The starting design is a nanobody against a monooxygenase from Bordetella trematum.

Target: MIYEHTQIWVQAGQQQAFEAAARQGLETVIARSKGYIAHELIHDVHDPCHYLLRIEWQTLENHLVDFRQSPAFPQWRAFISDFFQQPPQTAHYCPLTAA

Starting nanobody: EVQLVESGGGLVQPGGSLRLSCAASGRTDIIKLMGWFRQAPGQEREFVALILLSNGITDYSDSAKGRFTISRDNAKNTVYLQMNSLKPEDTGVYFCAAITRDRPNKFYWGQGTQVTVSS

This is the structural model for those sequences.
Amino acid sequence: MIYEHTQIWVQAGQQQAFEAAARQGLETVIARSKGYIAHELIHDVHDPCHYLLRIEWQTLENHLVDFRQSPAFPQWRAFISDFFQQPPQTAHYCPLTAA
Amino acid sequence: EVQLVESGGGLVQPGGSLRLSCAASGRTDIIKLMGWFRQAPGQEREFVALILLSNGITDYSDSAKGRFTISRDNAKNTVYLQMNSLKPEDTGVYFCAAITRDRPNKFYWGQGTQVTVSS
């Protein structure tokens, strides 16, 4: 299992619209992707325009190859990229122990 | 309601360059995203590059980063793919694609243009 942590910065005043669009994209695109396990979208307590999107994938390749190289990736970006203040930043983690 | 026409494909030697064009027509006012995919024989279509028409944000596949550039001409409803340092692995049919605001889960596809990289 791999954790994707994607940091997203959203234009001021666009938070509610971003959250609605992200929910739709997460449910209709991300959650239907090969190797998807779960997700959580949360915001920074000190910056309401800053979000962390956590996605759990069965493998790193499920994100970086199966999703990123497929038509699903531009579909996902079409839901959310209008809201970006700056490019998102993504990192991947593995758990220290199997959960 | 949206039609896409690619051009600029051809035969080029390894290390060469090509510039693909995609002209959009029809309901171009509702296009949200345009992009490029490619398909080698026996393979699925693979994402290459995208551009958001509202803010110009772009993104690329790992294989395209640093070699390919997507750009747009809003006055002509046209996007381009500048392909530099071409490799034999880049050979395939390149398809222009669009997503509209009213149907975010549907792609409109062009007919494709052949790119062949060989000596």

Numbering is sequential along each chain, not an antibody scheme. All structures and binding effects here are computational predictions, plausible but unmeasured.

The nanobody lies along a mostly helical stretch of the target. Its framework F37 and F47, CDR1 L33, CDR2 L50 and CDR3 F107 cover a nonpolar patch formed by target P71, F73, P74 and A78. Charges flank this patch: binder D59 pairs with target R68 and R77, and binder K32 with target D82. Each variant is built on the incumbent, the best design so far, and compared with it.

## Variant 1

L33Y + S54Y + D59W + N105W underperforms badly in silico. No reliable pose emerges, so the new contacts are unknown. Four aromatics may crowd the interface, and tryptophan cannot replace binder D59's salt bridges.

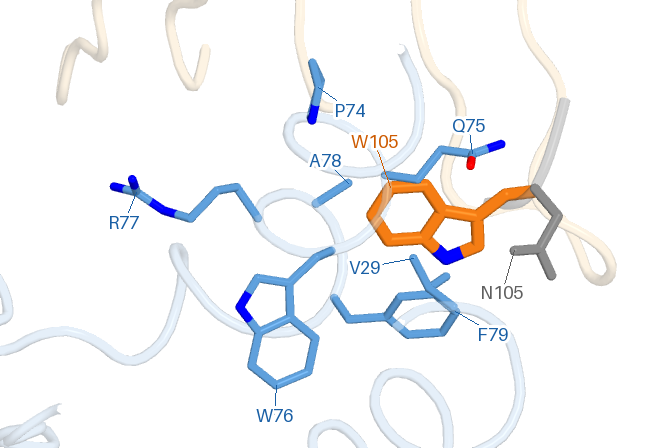
N105W near target Q75, A78 and F79, overlaid on the earlier pose, with the old side chain gray, the new one orange and target residues blue. Throughout, dashed lines are the polar contacts of just the one model drawn; only those that persist from model to model count as bonds in the text.

## Variant 2

For L52K + S54G + I99P + N105D, the predicted effect is strongly negative. Placement is again uncertain. Glycine lacks the hydroxyl that binder S54 offers target D82, and proline may distort CDR3, but neither is tested alone.

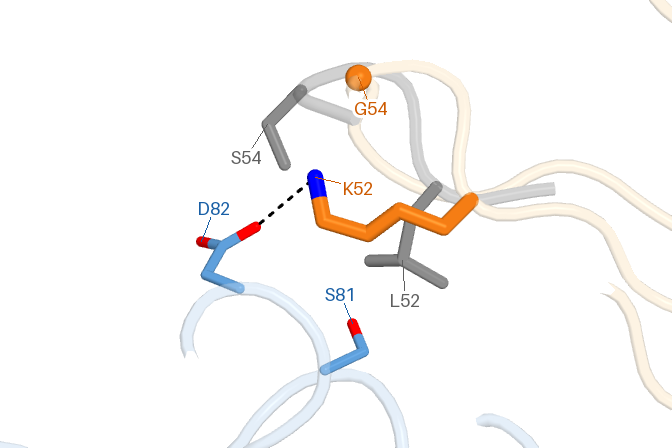
L52K and S54G beside target S81 and D82.

## Variant 3

L33I + N55Q + D59N + N105S underperforms by a wide margin in silico, with no dependable pose. The substitutions look conservative, yet D59N removes the charge facing two target arginines, and N55Q lengthens a side chain that hydrogen-bonds to target S81's backbone.

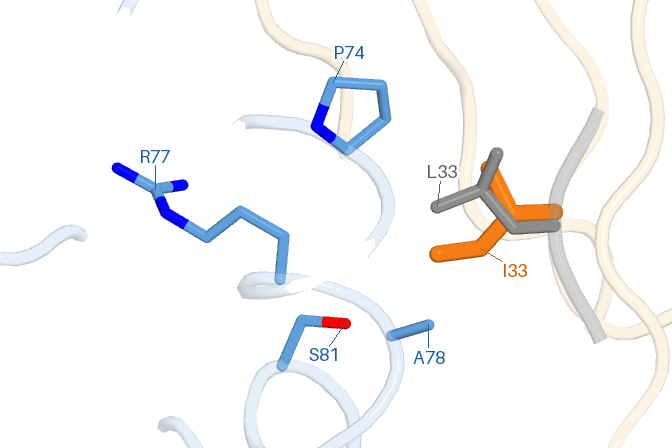
L33I among target P74, R77, A78 and S81.

## Variant 4

L52E + D59R has a large negative predicted effect. The pose is unresolved, but repulsion is plausible: the original arrangement would put glutamate near target D82 and arginine against target R68 and R77.

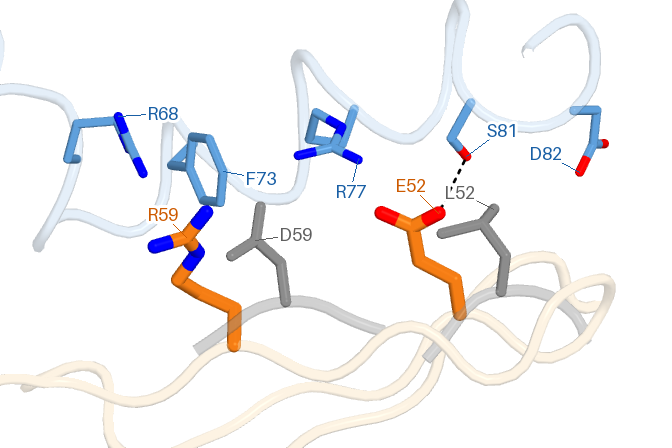
D59R and L52E with target R68, R77 and D82.

## Variant 5

K32Y + D59Y heavily underperforms in silico and cannot be placed with confidence. Neutral rings replace the binder's salt-bridging residues on both flanks, which may leave the target's charges without partners.

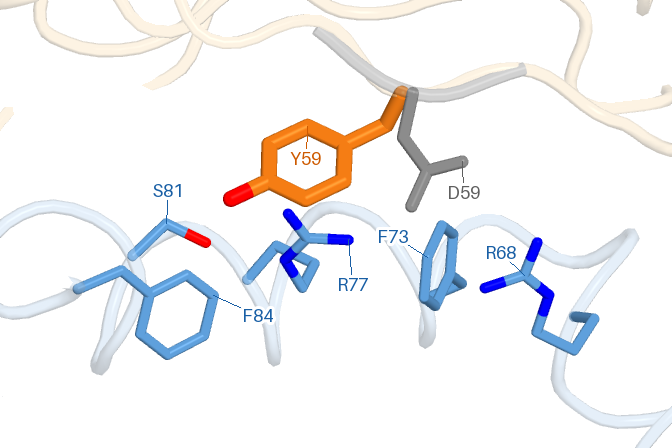
D59Y near target R68, F73 and R77, overlaid on the earlier pose.

## Variant 6

With K32R + L33F + L52M + F107T, the predicted effect is sharply negative. Binder R32 keeps the salt bridge to target D82, and M52 adds contact there. However, binder F33 loses target P74, while T107 gives up P71 and P74 and only grazes Q75. Thinner coverage of the prolines may explain the decline.

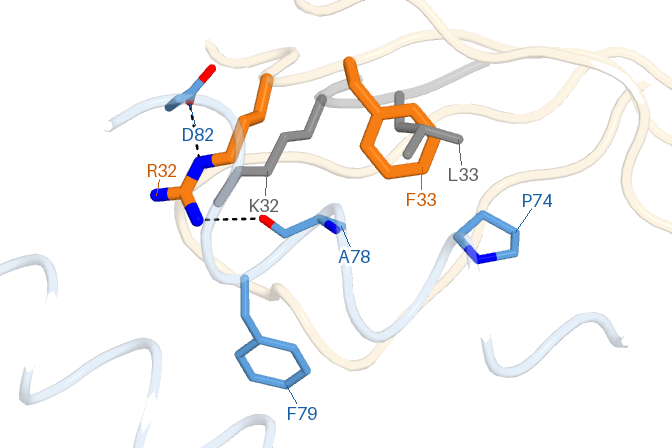
K32R and L33F facing target P74, A78 and D82.

## Variant 7

L33I + L50A + I57Y + K106R underperforms in silico. In CDR2, Y57 extends beyond target F84 to P87 and P88, but A50 is too short to retain leucine's contacts with target F73, P74 and R77. Binder D59 also loses target R68. Central losses may outweigh the peripheral gain.

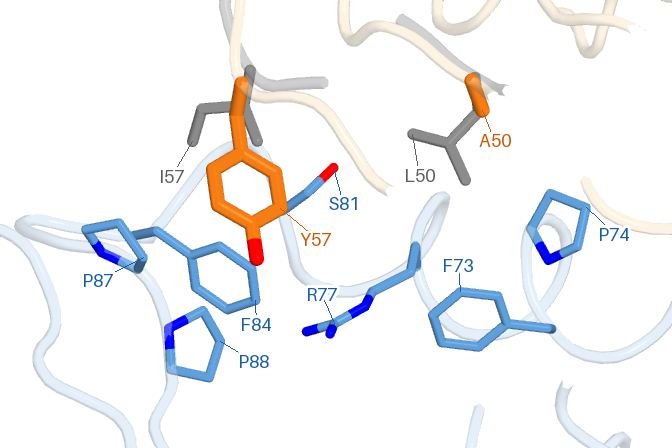
I57Y and L50A with target F73, R77, F84 and P87.

## Variant 8

L50M alone has a negative predicted effect. Methionine touches the same target F73, P74 and R77, so the contacts do not explain it. Leucine's branched, less flexible shape may simply fit better.

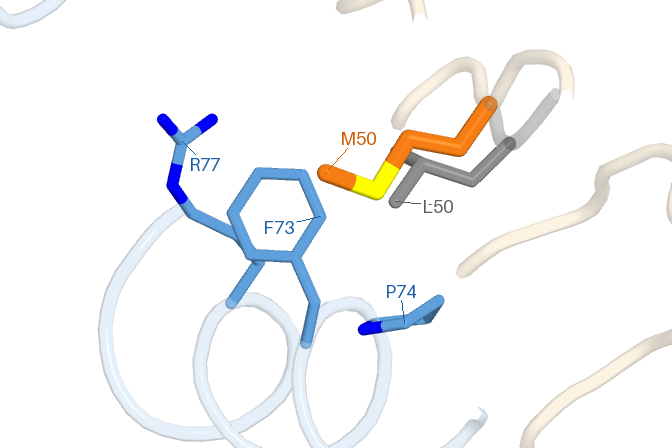
L50M against target F73, P74 and R77.

## Variant 9

F107M outperforms the incumbent in silico and replaces it. Methionine keeps target P71 and P74 while releasing Q75. In the framework, binder F37 gains target S70 and W109 gains P71, suggesting that removing the rigid ring lets the surfaces settle closer.

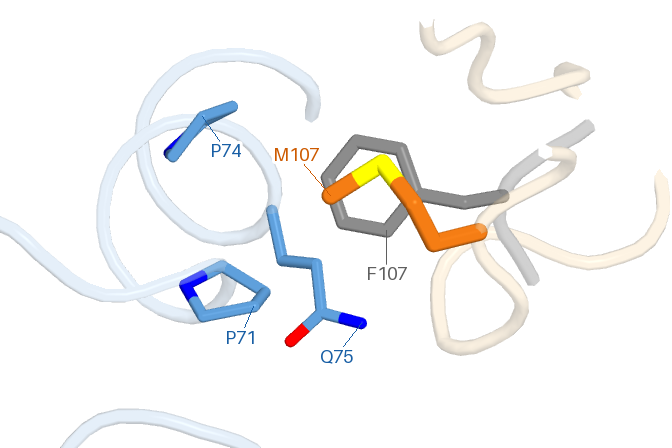
F107M beside target P71, P74 and Q75.

## Variant 10

The predicted effect of L52N + N105R is positive, and both substitutions carry forward. Where leucine merely rested on target S81, binder N52 hydrogen-bonds to S81 and D82, a natural match for an amide. Binder R105 exchanges a backbone hydrogen bond to target Q75 for packing on A78 and F79. The gain comes despite lost contacts, including binder D59's salt bridge to target R68.

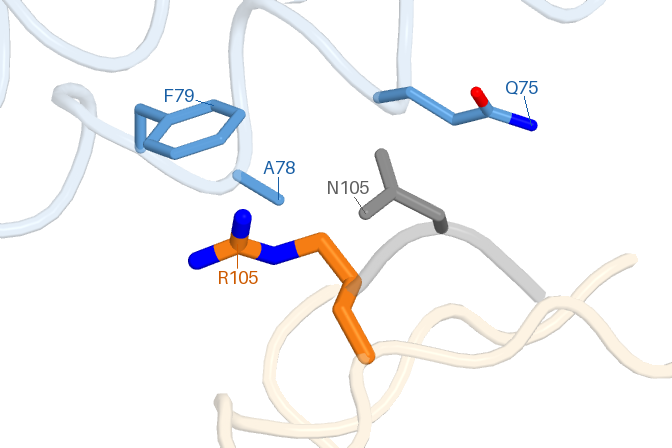
N105R near target Q75, A78 and F79, with the old binder overlaid on the new pose.

## Variant 11

K32V + I57Y + R105T + M107T outperforms in silico, becoming the incumbent. Binder Y57 hydrogen-bonds to target R77 and spreads over S81, F84, P87 and P88. Binder T105 restores the backbone bond to target Q75, and T107 trades proline packing for another hydrogen bond to Q75. Binder V32 retains target A78 but gives up D82, while D59 regains R68.

Y57 and T107 each appeared in an unsuccessful variant, so their value may depend on their neighbors; here binder L33 and L50 are both intact. No single substitution can be credited.

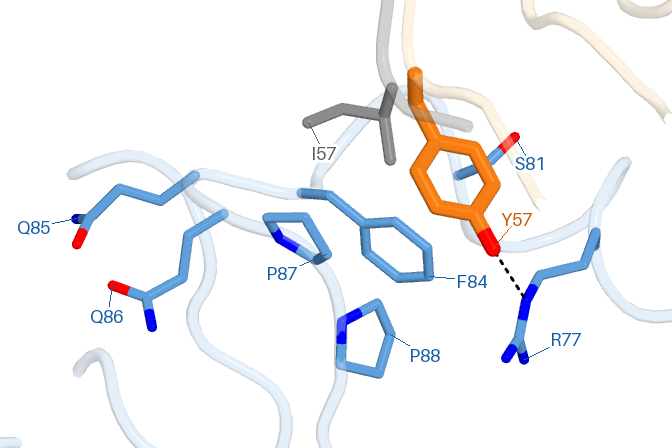
I57Y among target R77, S81, F84, P87 and P88.

## Variant 12

Y57F + I99R + T105D + K106L underperforms severely in silico. Without the hydroxyl, binder F57 loses the hydrogen bond to target R77. Binder D105 and T107 no longer bond to target Q75, although R99 keeps isoleucine's contacts. The depleted polar network is a likely cause.

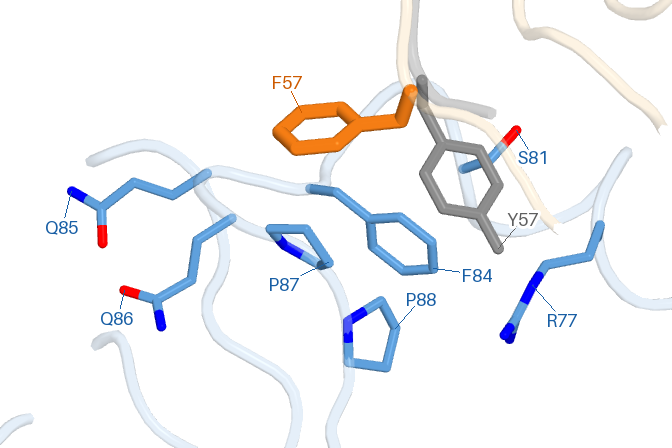
Y57F near target R77, F84 and P87.

## Variant 13

For L33F + S54Y + I99N + T105I, the predicted effect is markedly negative, and no trustworthy pose results. Larger rings at binder positions 33 and 54 may not fit, and N99 would put a polar group against target P74 and A78.

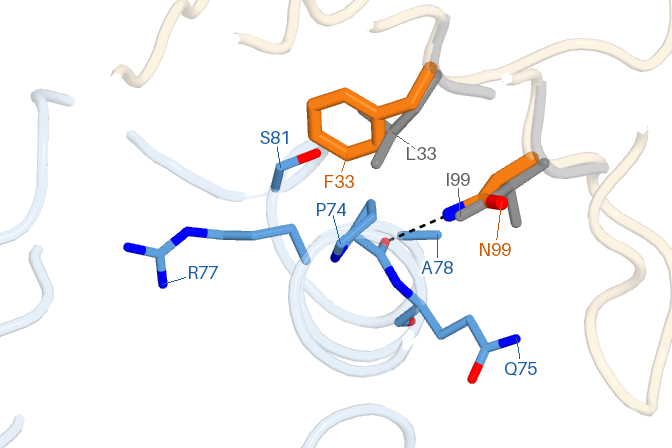
L33F and I99N with target P74, Q75 and A78.

## Variant 14

L50A + Y57Q + P104S + K106L underperforms the incumbent in silico. Binder A50 only brushes target P74, Q57 retains just F84, and S104 leaves F79. New contacts, including binder L106 on target Q75, apparently cannot offset the lost packing.

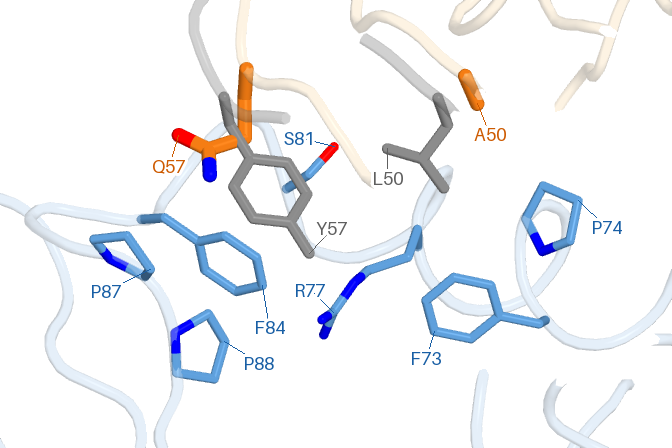
Y57Q and L50A with target F73, P74, R77 and F84.

## Variant 15

I99F has an essentially neutral predicted effect, so the incumbent stays. The ring keeps target P74 and Q75 but loses A78, and binder D59 loses its salt bridge to target R77. Extra bulk seems tolerated here without helping.

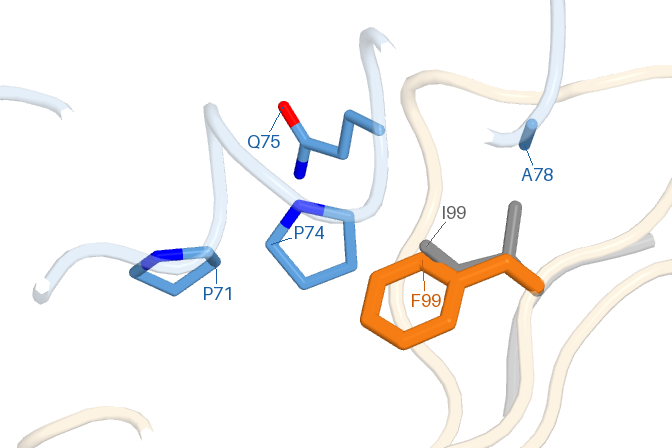
I99F beside target P74, Q75 and A78.

## Variant 16

The reversion N52L underperforms in silico. Leucine touches target S81 and D82 but cannot hydrogen-bond to their side chains, and binder Y57 loses some packing. This isolated change supports asparagine's contribution to variant 10.

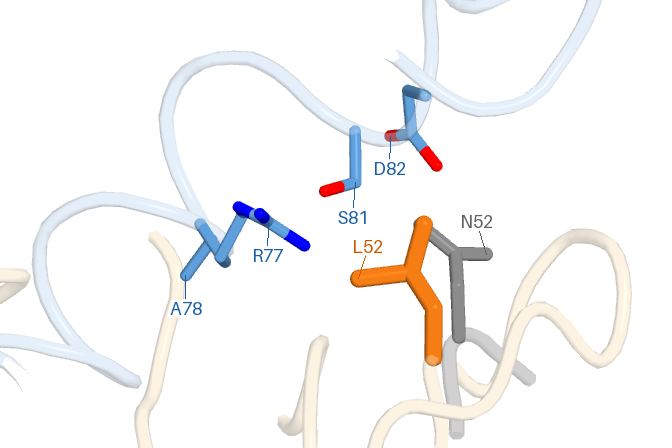
N52L facing target S81 and D82.

## What the target wants

The best design is variant 11, carrying K32V + L52N + I57Y + N105T + F107T relative to the start. It far outperforms the start in silico, with a confidently modelled interface.

Final nanobody: EVQLVESGGGLVQPGGSLRLSCAASGRTDIIVLMGWFRQAPGQEREFVALINLSNGYTDYSDSAKGRFTISRDNAKNTVYLQMNSLKPEDTGVYFCAAITRDRPTKTYWGQGTQVTVSS

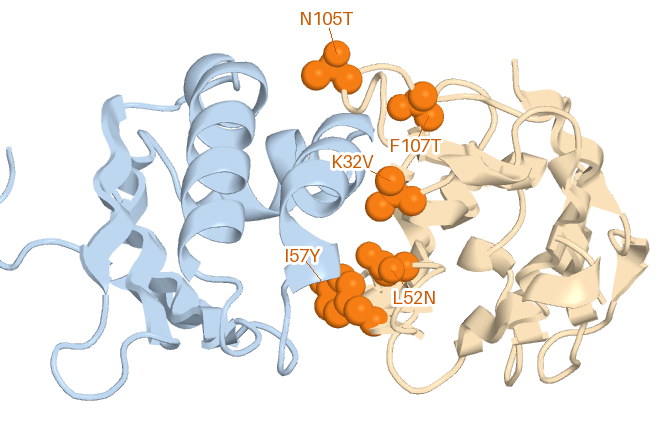
The final complex, target pale blue and binder pale orange, with side chains that differ from the start as orange spheres.

The predictions favor a nonpolar center with matched polar edges. Binder L33, F37, F47, L50, I99 and W109 cover the patch around target P71, F73, P74 and A78. Leucine is preferred at binder position 50, while 99 accepts isoleucine or phenylalanine.

Around target S81 and D82, the predictions favor small hydrogen-bonding side chains: binder N52, which has direct support, alongside S54 and N55. Binder R101 supplies a salt bridge to target D82, and lysine at 32 is dispensable in this setting. Binder Y57 spans target R77 to P88, while T105 and T107 engage target Q75, though these three were adopted together.

Keep binder D59 opposite target R68 and R77: every variant replacing it loses a dependable pose, although it is never changed alone. The predictions also discourage shrinking binder L50 and, less conclusively, placing aromatics at binder positions 33 and 54 or a charge at 52.